# Mutating a nanobody against a Flavobacterium thioredoxin domain-containing protein

The target is a thioredoxin domain-containing protein from Flavobacterium.

Target sequence: MIKLIWLFLLFFNSALFSQEHLRVNRQAPKINITDWIANIPADKNLENKYIVLEFWATWCKVCLESLIHLNNIQEKFNLKNLYFISITDEKVHDVKRILKKVNFKSIVVSDQKKLTQIAFGNKSGNMQLPITILIDNNGVLKWVGVPSLLTEQIIQDLVANKLAPYSMYDKHN

Starting nanobody, numbered sequentially along the chain: QVQLVESGGGLVQAGGSLRLSCAASGFLDDSDIPYWYRQAPGKEREWVAAIYPFLGLIEYADSVKGRFTISRDNAKNTVYLQMNSLKPEDTAVYYCYVRGPSGYWGQGTQVTVSA

This is the structural model for those sequences.
């Protein structure tokens, strides 16, 4: 009885590690954008950019509270090839209403088709917000965590191409 | 699963008032954003009002601003729409919508404003 339970848990954990499309140190899924809403860059081409990708929503209190920290980090960097992108799946009007009270320094976008959220989510399509993802200038996913774990040093290491792969959701990081 | 039930619709003369209620079956907190939408016959559903509880922000469509008031009673798990100075063009089915990680629609309540 007890040994069978332990074997079942080991198989269960192995199945969780088989999520192919969101593995650190692999090519990141495509970022699809249906709407550019605020802080829109002149160069919308994401190829060869370092990307700090923040998944958020207007209903996500922790996401909105994290903006002070994320904005303070972003203010320390002035690089043309480093993009801070805050992505939601919500309608443009819903986002614009909260922008009257909420200050993003990041590029604010939506993918109303949810292609990005599905691609970066787990196999069941779930995504617990907030999620922070770092992608290097070769499109390689380097880091998965939450805004509270993000630091200036992590961004410095990303843009120097020396950030060690990390995911807060992997046990063998 | 959250269920939403609207009430308070009916027939009213132009210039009159109605108060719509939207009772939620589950607990609503600061991460739940209540909305009112409406849909007139042959038209697309349009946004009317929203409360963003965490932000302390309340917003209205221009067509109803100054006449309608959205409010929320957390103790009763209920969202209200106070509609004053009603016009015939306010005739529609009014829907409560609550957005969190999932979105939930009510079944709607008919408001008819006669000339």
């Amino acid at each position: 009885m007890i040994k069978l339970i332990w074997l079942f848990l080991l198989f269960f954990n192995s199945a969780l590690f088989s999520q192919e499309h969101l593995r650190v140190n692999r090519q990141a899924p495509k970022i699809n954008i249906t709407d550019w809403i605020a802080n829109i860059p002149a160069d919308k081409n994401l190829e060869n950019k370092y990307i700090v990708l923040e998944f958020w929503a207007t209903w996500c209190k922790v996401c909105l509270e994290s903006l002070i920290h994320l904005n303070n980090i972003q203010e320390k960097f002035n690089l043309k090839n480093l993009y801070f992108i805050s992505i939601t799946d919500e309608k443009v009007h819903d986002v614009k209403r909260i922008l009257k009270k909420v200050n993003f320094k990041s590029i604010v976008v939506s993918d109303q088709k949810k292609l990005t959220q599905i691609a970066f989510g787990n196999k069941s399509g779930n995504m617990q917000l907030p999620i922070t993802i770092l992608i290097d200038n070769n499109g390689v996913l380097k880091w998965v965590g939450v805004p509270s774990l993000l630091t200036e040093q992590i961004i410095q290491d990303l843009v120097a191409n020396k950030l060690a792969p990390y995911s807060m959701y992997d046990k063998h990081n | 699963q959250v269920q939403l039930v609207e009430s308070g619709g009916g027939l009213v003369q132009a210039g009159g008032s109605l108060r719509l209620s939207c009772a939620a079956s589950g607990f609503l907190d600061d991460s739940d954003i209540p909305y009112w939408y409406r849909q007139a016959p042959g038209k697309e559903r349009e946004w009317v009002a929203a409360i963003y509880p965490f932000l302390g922000l309340i917003e209205y469509a221009d067509s109803v601003k100054g006449r309608f008031t959205i409010s929320r009673d957390n103790a009763k798990n209920t969202v209200y729409l106070q509609m004053n100075s009603l016009k015939p063009e306010d005739t529609a089915v009014y829907y409560c919508y609550v957005r969190g990680p999932s979105g939930y629609w009510g079944q709607g309540t008919q408001v008819t404003v006669s000339a």

All structures and effects on binding here are computed, not measured, and reflect how a structure prediction model rates each interface.

## Design 1: L55→F

L55→F, in CDR2, makes predicted binding far weaker than that of the starting nanobody, which remains the incumbent. L55 nestles against the target's L64, I98 and V102, and its backbone hydrogen-bonds to target K101. With phenylalanine, the model cannot place the nanobody reliably. Both side chains are hydrophobic, so the likely difficulty is shape: a broad, rigid ring may not fit where leucine does.

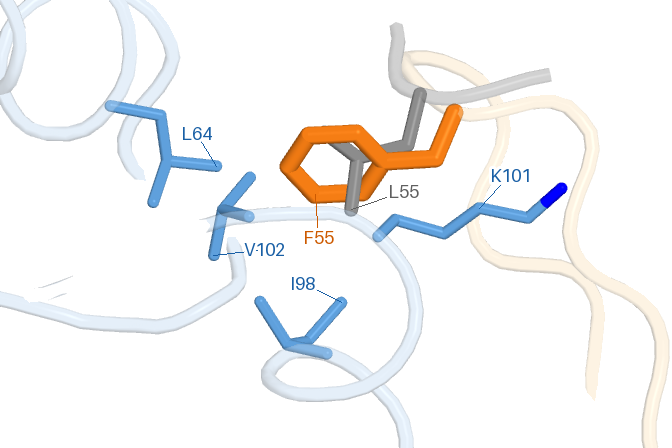
L55→F beside target L64, I98, K101 and V102, with the old side chain gray, the new one orange and the target's residues blue. Only one of the repeated predictions is pictured each time, with dashes for its possible hydrogen bonds; the description keeps to bonds found in a majority of the models.

## Design 2: F54→K

The neighbouring mutation F54→K brings a large predicted loss. The incumbent's phenylalanine rests against target K61, L64 and E65, while the mutant has no dependable binding geometry. Lysine could in principle pair with E65, but it also removes a flat nonpolar surface and brings a positive charge near K61. Either change may contribute.

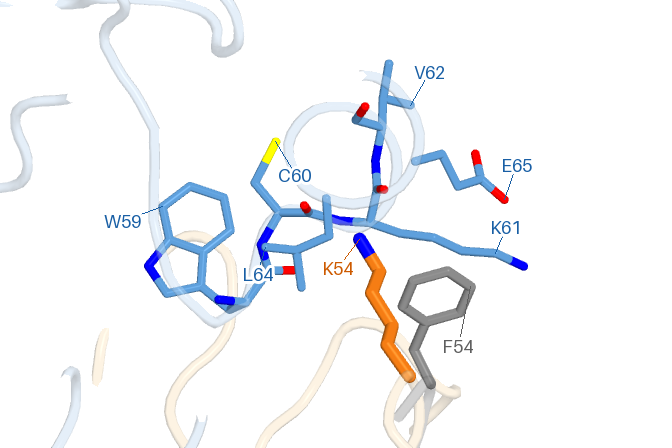
F54→K laid onto the incumbent's pose, near target W59, K61, L64 and E65.

## Design 3: Y35→R and F54→Y

Combining Y35→R in CDR1 with F54→Y scores far below the incumbent. Y35 only grazes target D94 and R97, and F54 lies along target K61, L64 and E65. The mutant complex is too uncertain to show what replaces these contacts. Arginine might be repelled by R97, or the added hydroxyl at position 54 might be hard to accommodate, but the two effects cannot be separated.

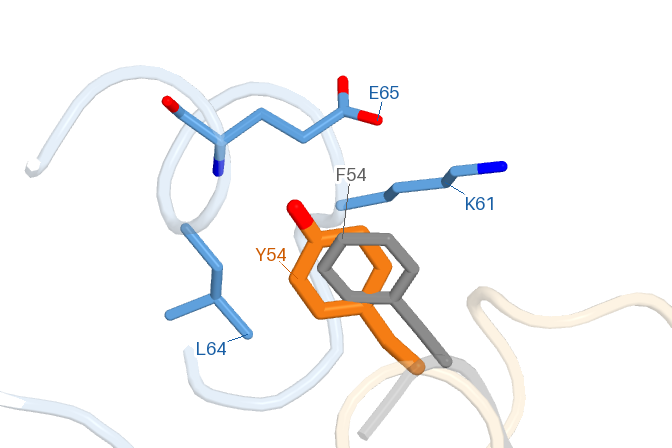
F54→Y superimposed on the incumbent's pose, with target K61, L64 and E65.

## Design 4: D30→Y and Y52→I

With D30→Y in CDR1 and Y52→I in CDR2, the modelled interaction gets much weaker. D30 makes only glancing contact with target K61, whereas Y52 leans on target R97 and I98 and hydrogen-bonds to R97. No convincing arrangement emerges for the mutant. Isoleucine has neither tyrosine's ring nor its hydroxyl, which is a plausible cause, although the new bulk at position 30 could also matter.

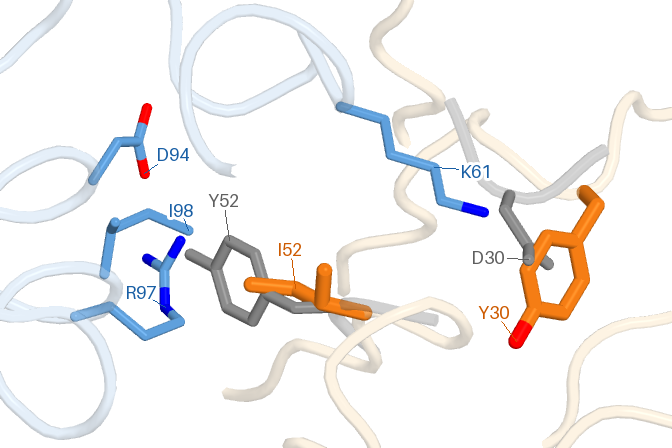
Y52→I and D30→Y with target K61, D94, R97 and I98.

## Design 5: F54→I

Predicted binding is far weaker with F54→I. The ring that meets target K61, L64 and E65 gives way to a branched aliphatic group, and the nanobody's placement becomes uncertain. Hydrophobicity alone seems insufficient here. A flat side chain may lie along the hydrocarbon stem of K61 more easily than one that branches next to the backbone.

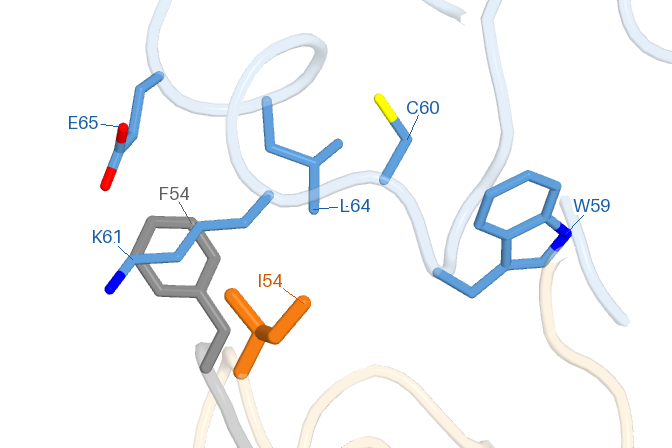
F54→I among target W59, C60, K61, L64 and E65.

## Design 6: L55→E

L55→E produces a large predicted loss, and the starting nanobody stays the incumbent. The model finds no trustworthy pose for the mutant. In leucine's place, the carboxylate would face target L64, I98 and V102, whose nonpolar side chains cannot compensate a charge for losing its water. Together with L55→F, this suggests that the patch selects for both nonpolar character and shape.

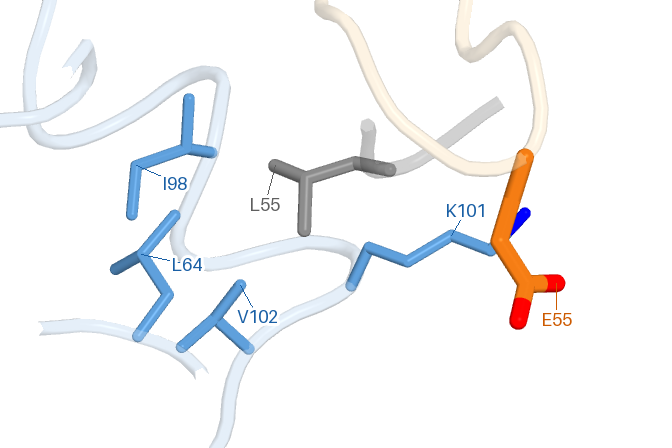
L55→E laid onto the incumbent's pose, beside target L64, I98, K101 and V102.

## Design 7: I33→N

I33→N, in CDR1, makes predicted binding stronger and is carried forward in the new incumbent. Isoleucine simply sits against T58 and W59 in a target loop. Asparagine keeps the contact with W59 and adds a hydrogen bond to T58, so a polar group of similar size appears to make better use of this spot.

The interface also adjusts elsewhere. The nanobody's framework residue Y37 gains a hydrogen bond to target D94, while its Y52 bonds to the D94 backbone and reaches T58. Two contacts disappear, those of F54 with target L64 and of R99 with target W59. The gain may reflect this wider polar network as much as the local bond.

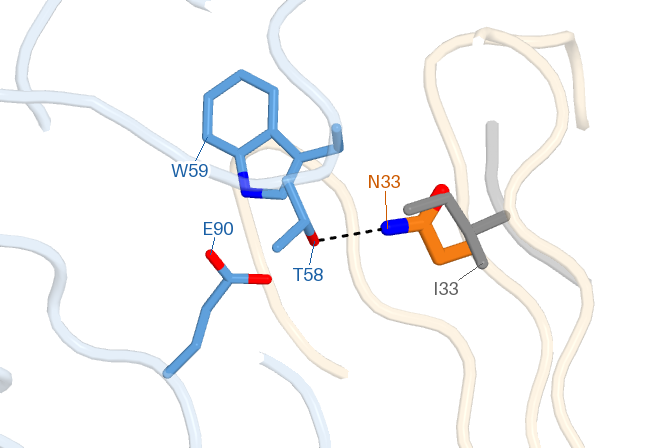
I33→N with target T58, W59 and E90.

## Design 8: Y35→W and P101→D

Y35→W, paired with P101→D in CDR3, scores far below the new incumbent. Before mutation, Y35 lies against target D94 and P101 against target W59; afterwards, the binding mode is unresolved. Tryptophan may crowd the space near D94, and aspartate is probably a poor substitute for proline's nonpolar ring beside W59. Neither mutation can be blamed individually.

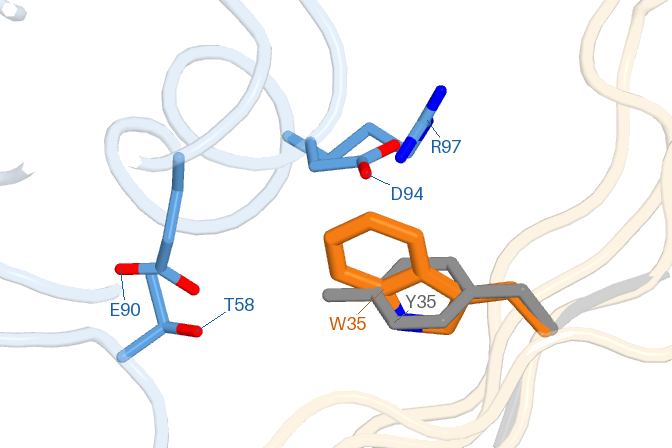
Y35→W overlaid on the incumbent's pose, near target T58, E90, D94 and R97.

## Design 9: F54→H

F54→H gives a predicted gain and joins N33 in the incumbent. In the N33 background, phenylalanine contacts target W59, C60 and K61. Histidine stays against W59 and K61 and adds a hydrogen bond to the W59 backbone.

Unlike lysine and isoleucine, histidine preserves a flat ring, and it offers a polar group without tyrosine's extra length. A preference for a compact aromatic ring would fit all these results, although tyrosine is tested only alongside another mutation, and the earlier substitutions all lack N33.

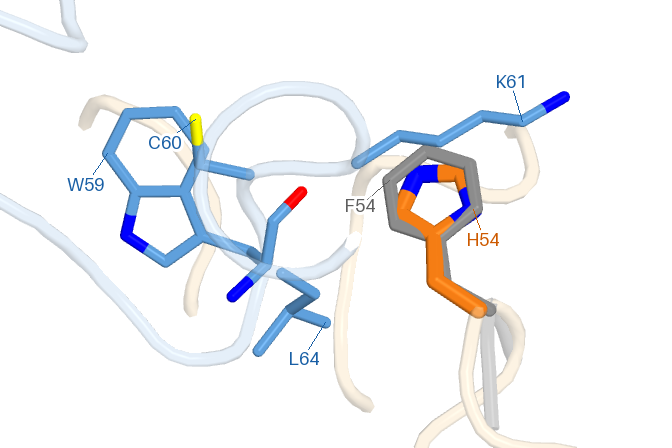
F54→H beside target W59, C60, K61 and L64.

## Design 10: R99→M and G100→K

The CDR3 mutations R99→M and G100→K greatly weaken the modelled interaction. In the incumbent, R99 forms a salt bridge with target D89, though it also lies near the like charge of target K114, and the G100 backbone hydrogen-bonds to target W59. The mutant cannot be positioned with confidence. Methionine cannot make the salt bridge, and a side chain at position 100 may restrict the loop, so either could account for the loss.

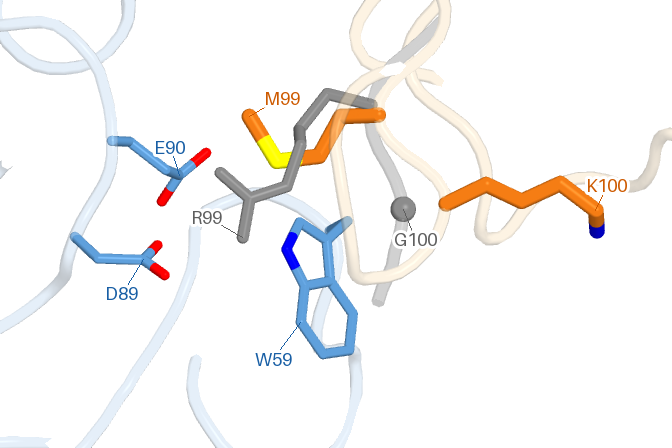
R99→M and G100→K laid onto the incumbent's pose, with target W59, D89 and E90.

## Design 11: R99→K and P101→W

With R99→K and P101→W, the modelled interaction gets stronger, and both mutations pass into the incumbent. K99 preserves the salt bridge to target D89 and adds contact with E90, while remaining close to K114. Where proline meets only target W59, W101 spreads across W59, K114, Q117, N126, M127 and L129. It also hydrogen-bonds to N126 and, through a backbone interaction, to K114.

The large indole, with its broad face and hydrogen-bond donor, seems well suited to this mixed polar and nonpolar surface, although its contribution is not isolated from that of K99. The gain comes despite Y52 no longer resting against target R97, and despite H54 losing both its hydrogen bond and its packing with target W59.

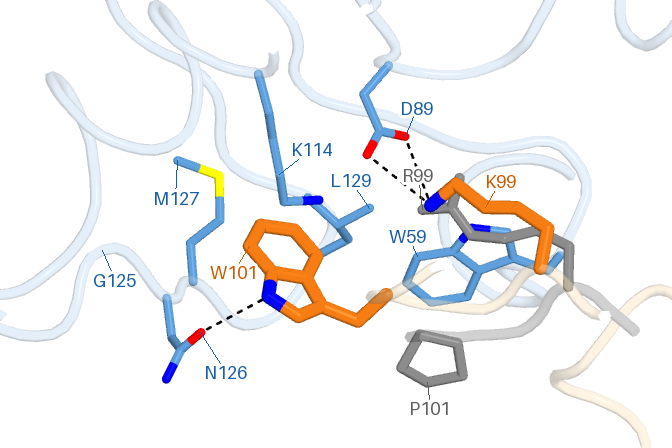
P101→W and R99→K amid target W59, D89, K114, N126, M127 and L129.

## Design 12: G100→R

G100→R scores below the incumbent. Arginine retains glycine's backbone hydrogen bond to target W59 and adds packing there, and Y52 settles back against target R97. However, the nanobody's W101 loses its packing with target K114 and Q117 and its hydrogen bond to N126. The new side chain apparently costs its neighbour more than it contributes itself.

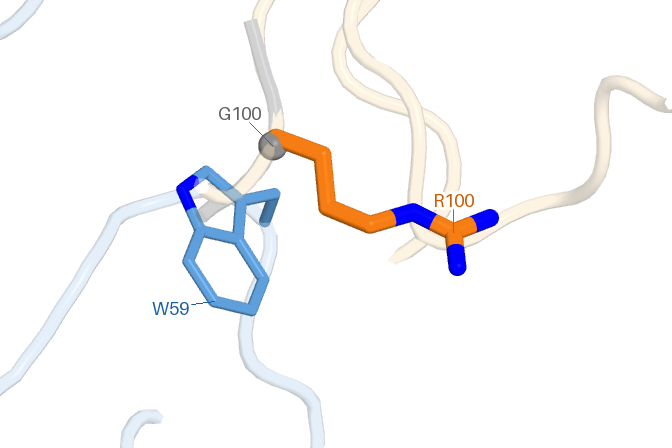
G100→R next to target W59.

## Design 13: Y97→P

A large predicted loss follows Y97→P, at the base of CDR3. The incumbent's tyrosine lies against target K91, whereas the mutant has no well-defined pose. Proline removes the aromatic surface, lacks a backbone hydrogen-bond donor and constrains the chain. It may therefore disturb the whole loop that presents K99 and W101.

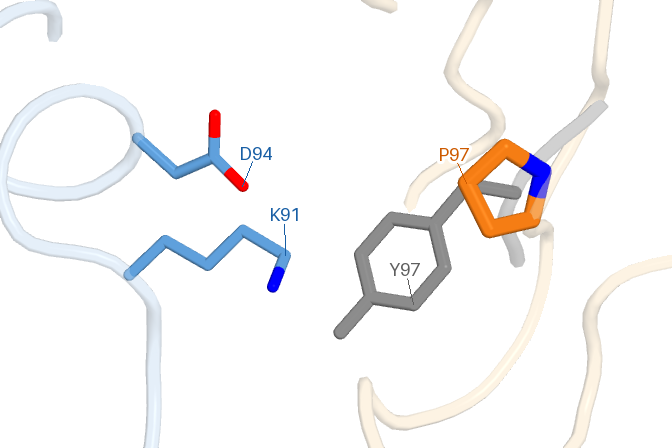
Y97→P superimposed on the incumbent's pose, with target K91 and D94.

## Design 14: A50→W

A50→W, in CDR2, leaves predicted binding far weaker. Alanine just brushes target R97, and with tryptophan the model no longer settles on a complex. A light contact need not mean spare room: the nanobody's W47 and Y52 already engage R97, and another large ring may displace them.

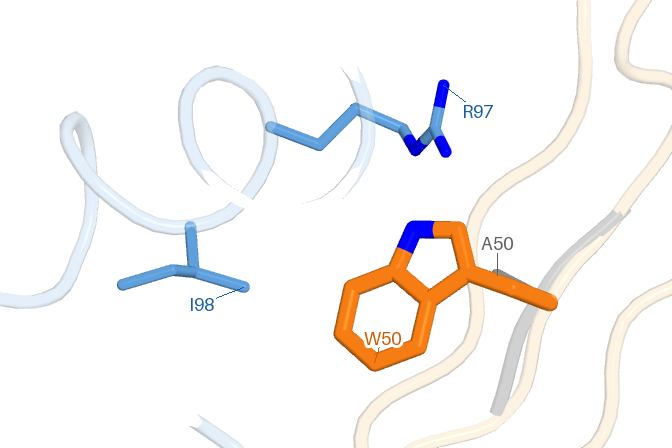
A50→W overlaid on the incumbent's pose, near target R97 and I98.

## Design 15: D32→A

D32→A, in CDR1, leaves predicted binding about the same and is not carried forward. Aspartate and alanine both skim target W59. H54 regains contact with W59, but without evident benefit. The carboxylate at position 32 seems to contribute little to recognition.

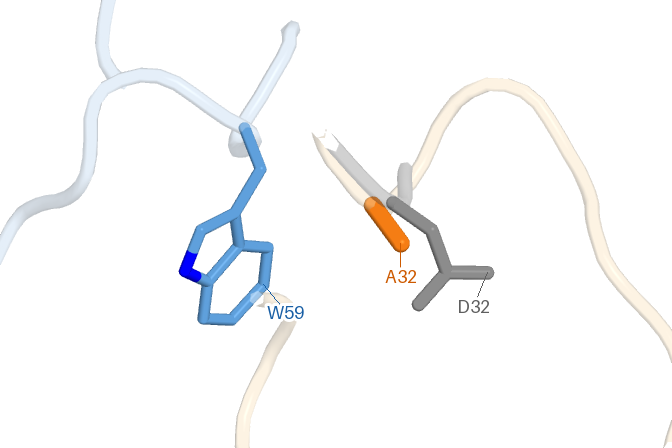
D32→A beside target W59.

## Design 16: L57→W and W101→P

L57→W in CDR2, together with the reversion W101→P, scores far below the incumbent. Position 57 trades its contact with target I98 for contacts with target R97, K100 and K101, and H54 again meets target W59. Proline at the nanobody's position 101 touches only W59, giving up tryptophan's wider footprint and hydrogen bonds. Because K99 is still present, the result supports an important role for W101, although a penalty from W57 cannot be excluded.

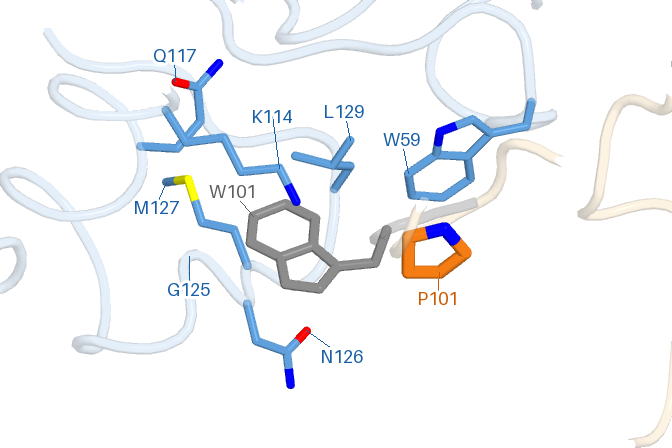
W101→P with target W59, K114, Q117, N126, M127 and L129.

## The final design: I33→N, F54→H, R99→K and P101→W

Design 11 is the best overall, with predicted binding far stronger than that of the starting nanobody and a confidently modelled interface.

Final sequence: QVQLVESGGGLVQAGGSLRLSCAASGFLDDSDNPYWYRQAPGKEREWVAAIYPHLGLIEYADSVKGRFTISRDNAKNTVYLQMNSLKPEDTAVYYCYVKGWSGYWGQGTQVTVSA

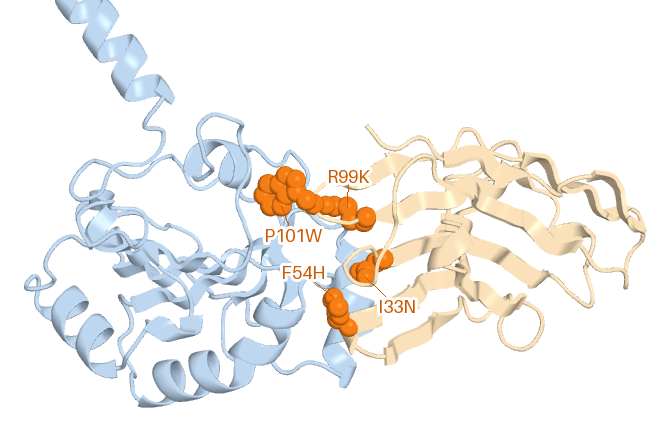
The whole final complex, with the target pale blue, the nanobody pale orange and the side chains that differ from the start as orange spheres.

## What this target wants from a binder

In CDR3, the predictions favor a positive side chain at position 99 to pair with target D89, glycine at 100, and tryptophan at 101 to span the surface from target W59 to K114, N126 and L129. The evidence for K99 and W101 comes from paired mutations. Y97 and framework W105 supply aromatic contacts with target K91.

Along the target loop and helix from T58 to K61, they favor a small hydrogen-bonding side chain, asparagine, at position 33 and a compact ring, histidine, at 54. Target D94 and R97 are met by the nanobody's aromatic Y35, Y37, W47 and Y52, with Y37 and Y52 providing hydrogen bonds. Leucine at 55 suits the nonpolar patch of target L64, I98 and V102, assisted by the nanobody's L57.

The predictions disfavor phenylalanine or a negative charge at position 55, lysine or isoleucine at 54, a bulky ring at 50, proline at 97 and a long basic side chain at 100. Position 32 tolerates alanine. Overall, they favor mutations that keep a position's main contact while adding a hydrogen bond or reaching adjacent surface.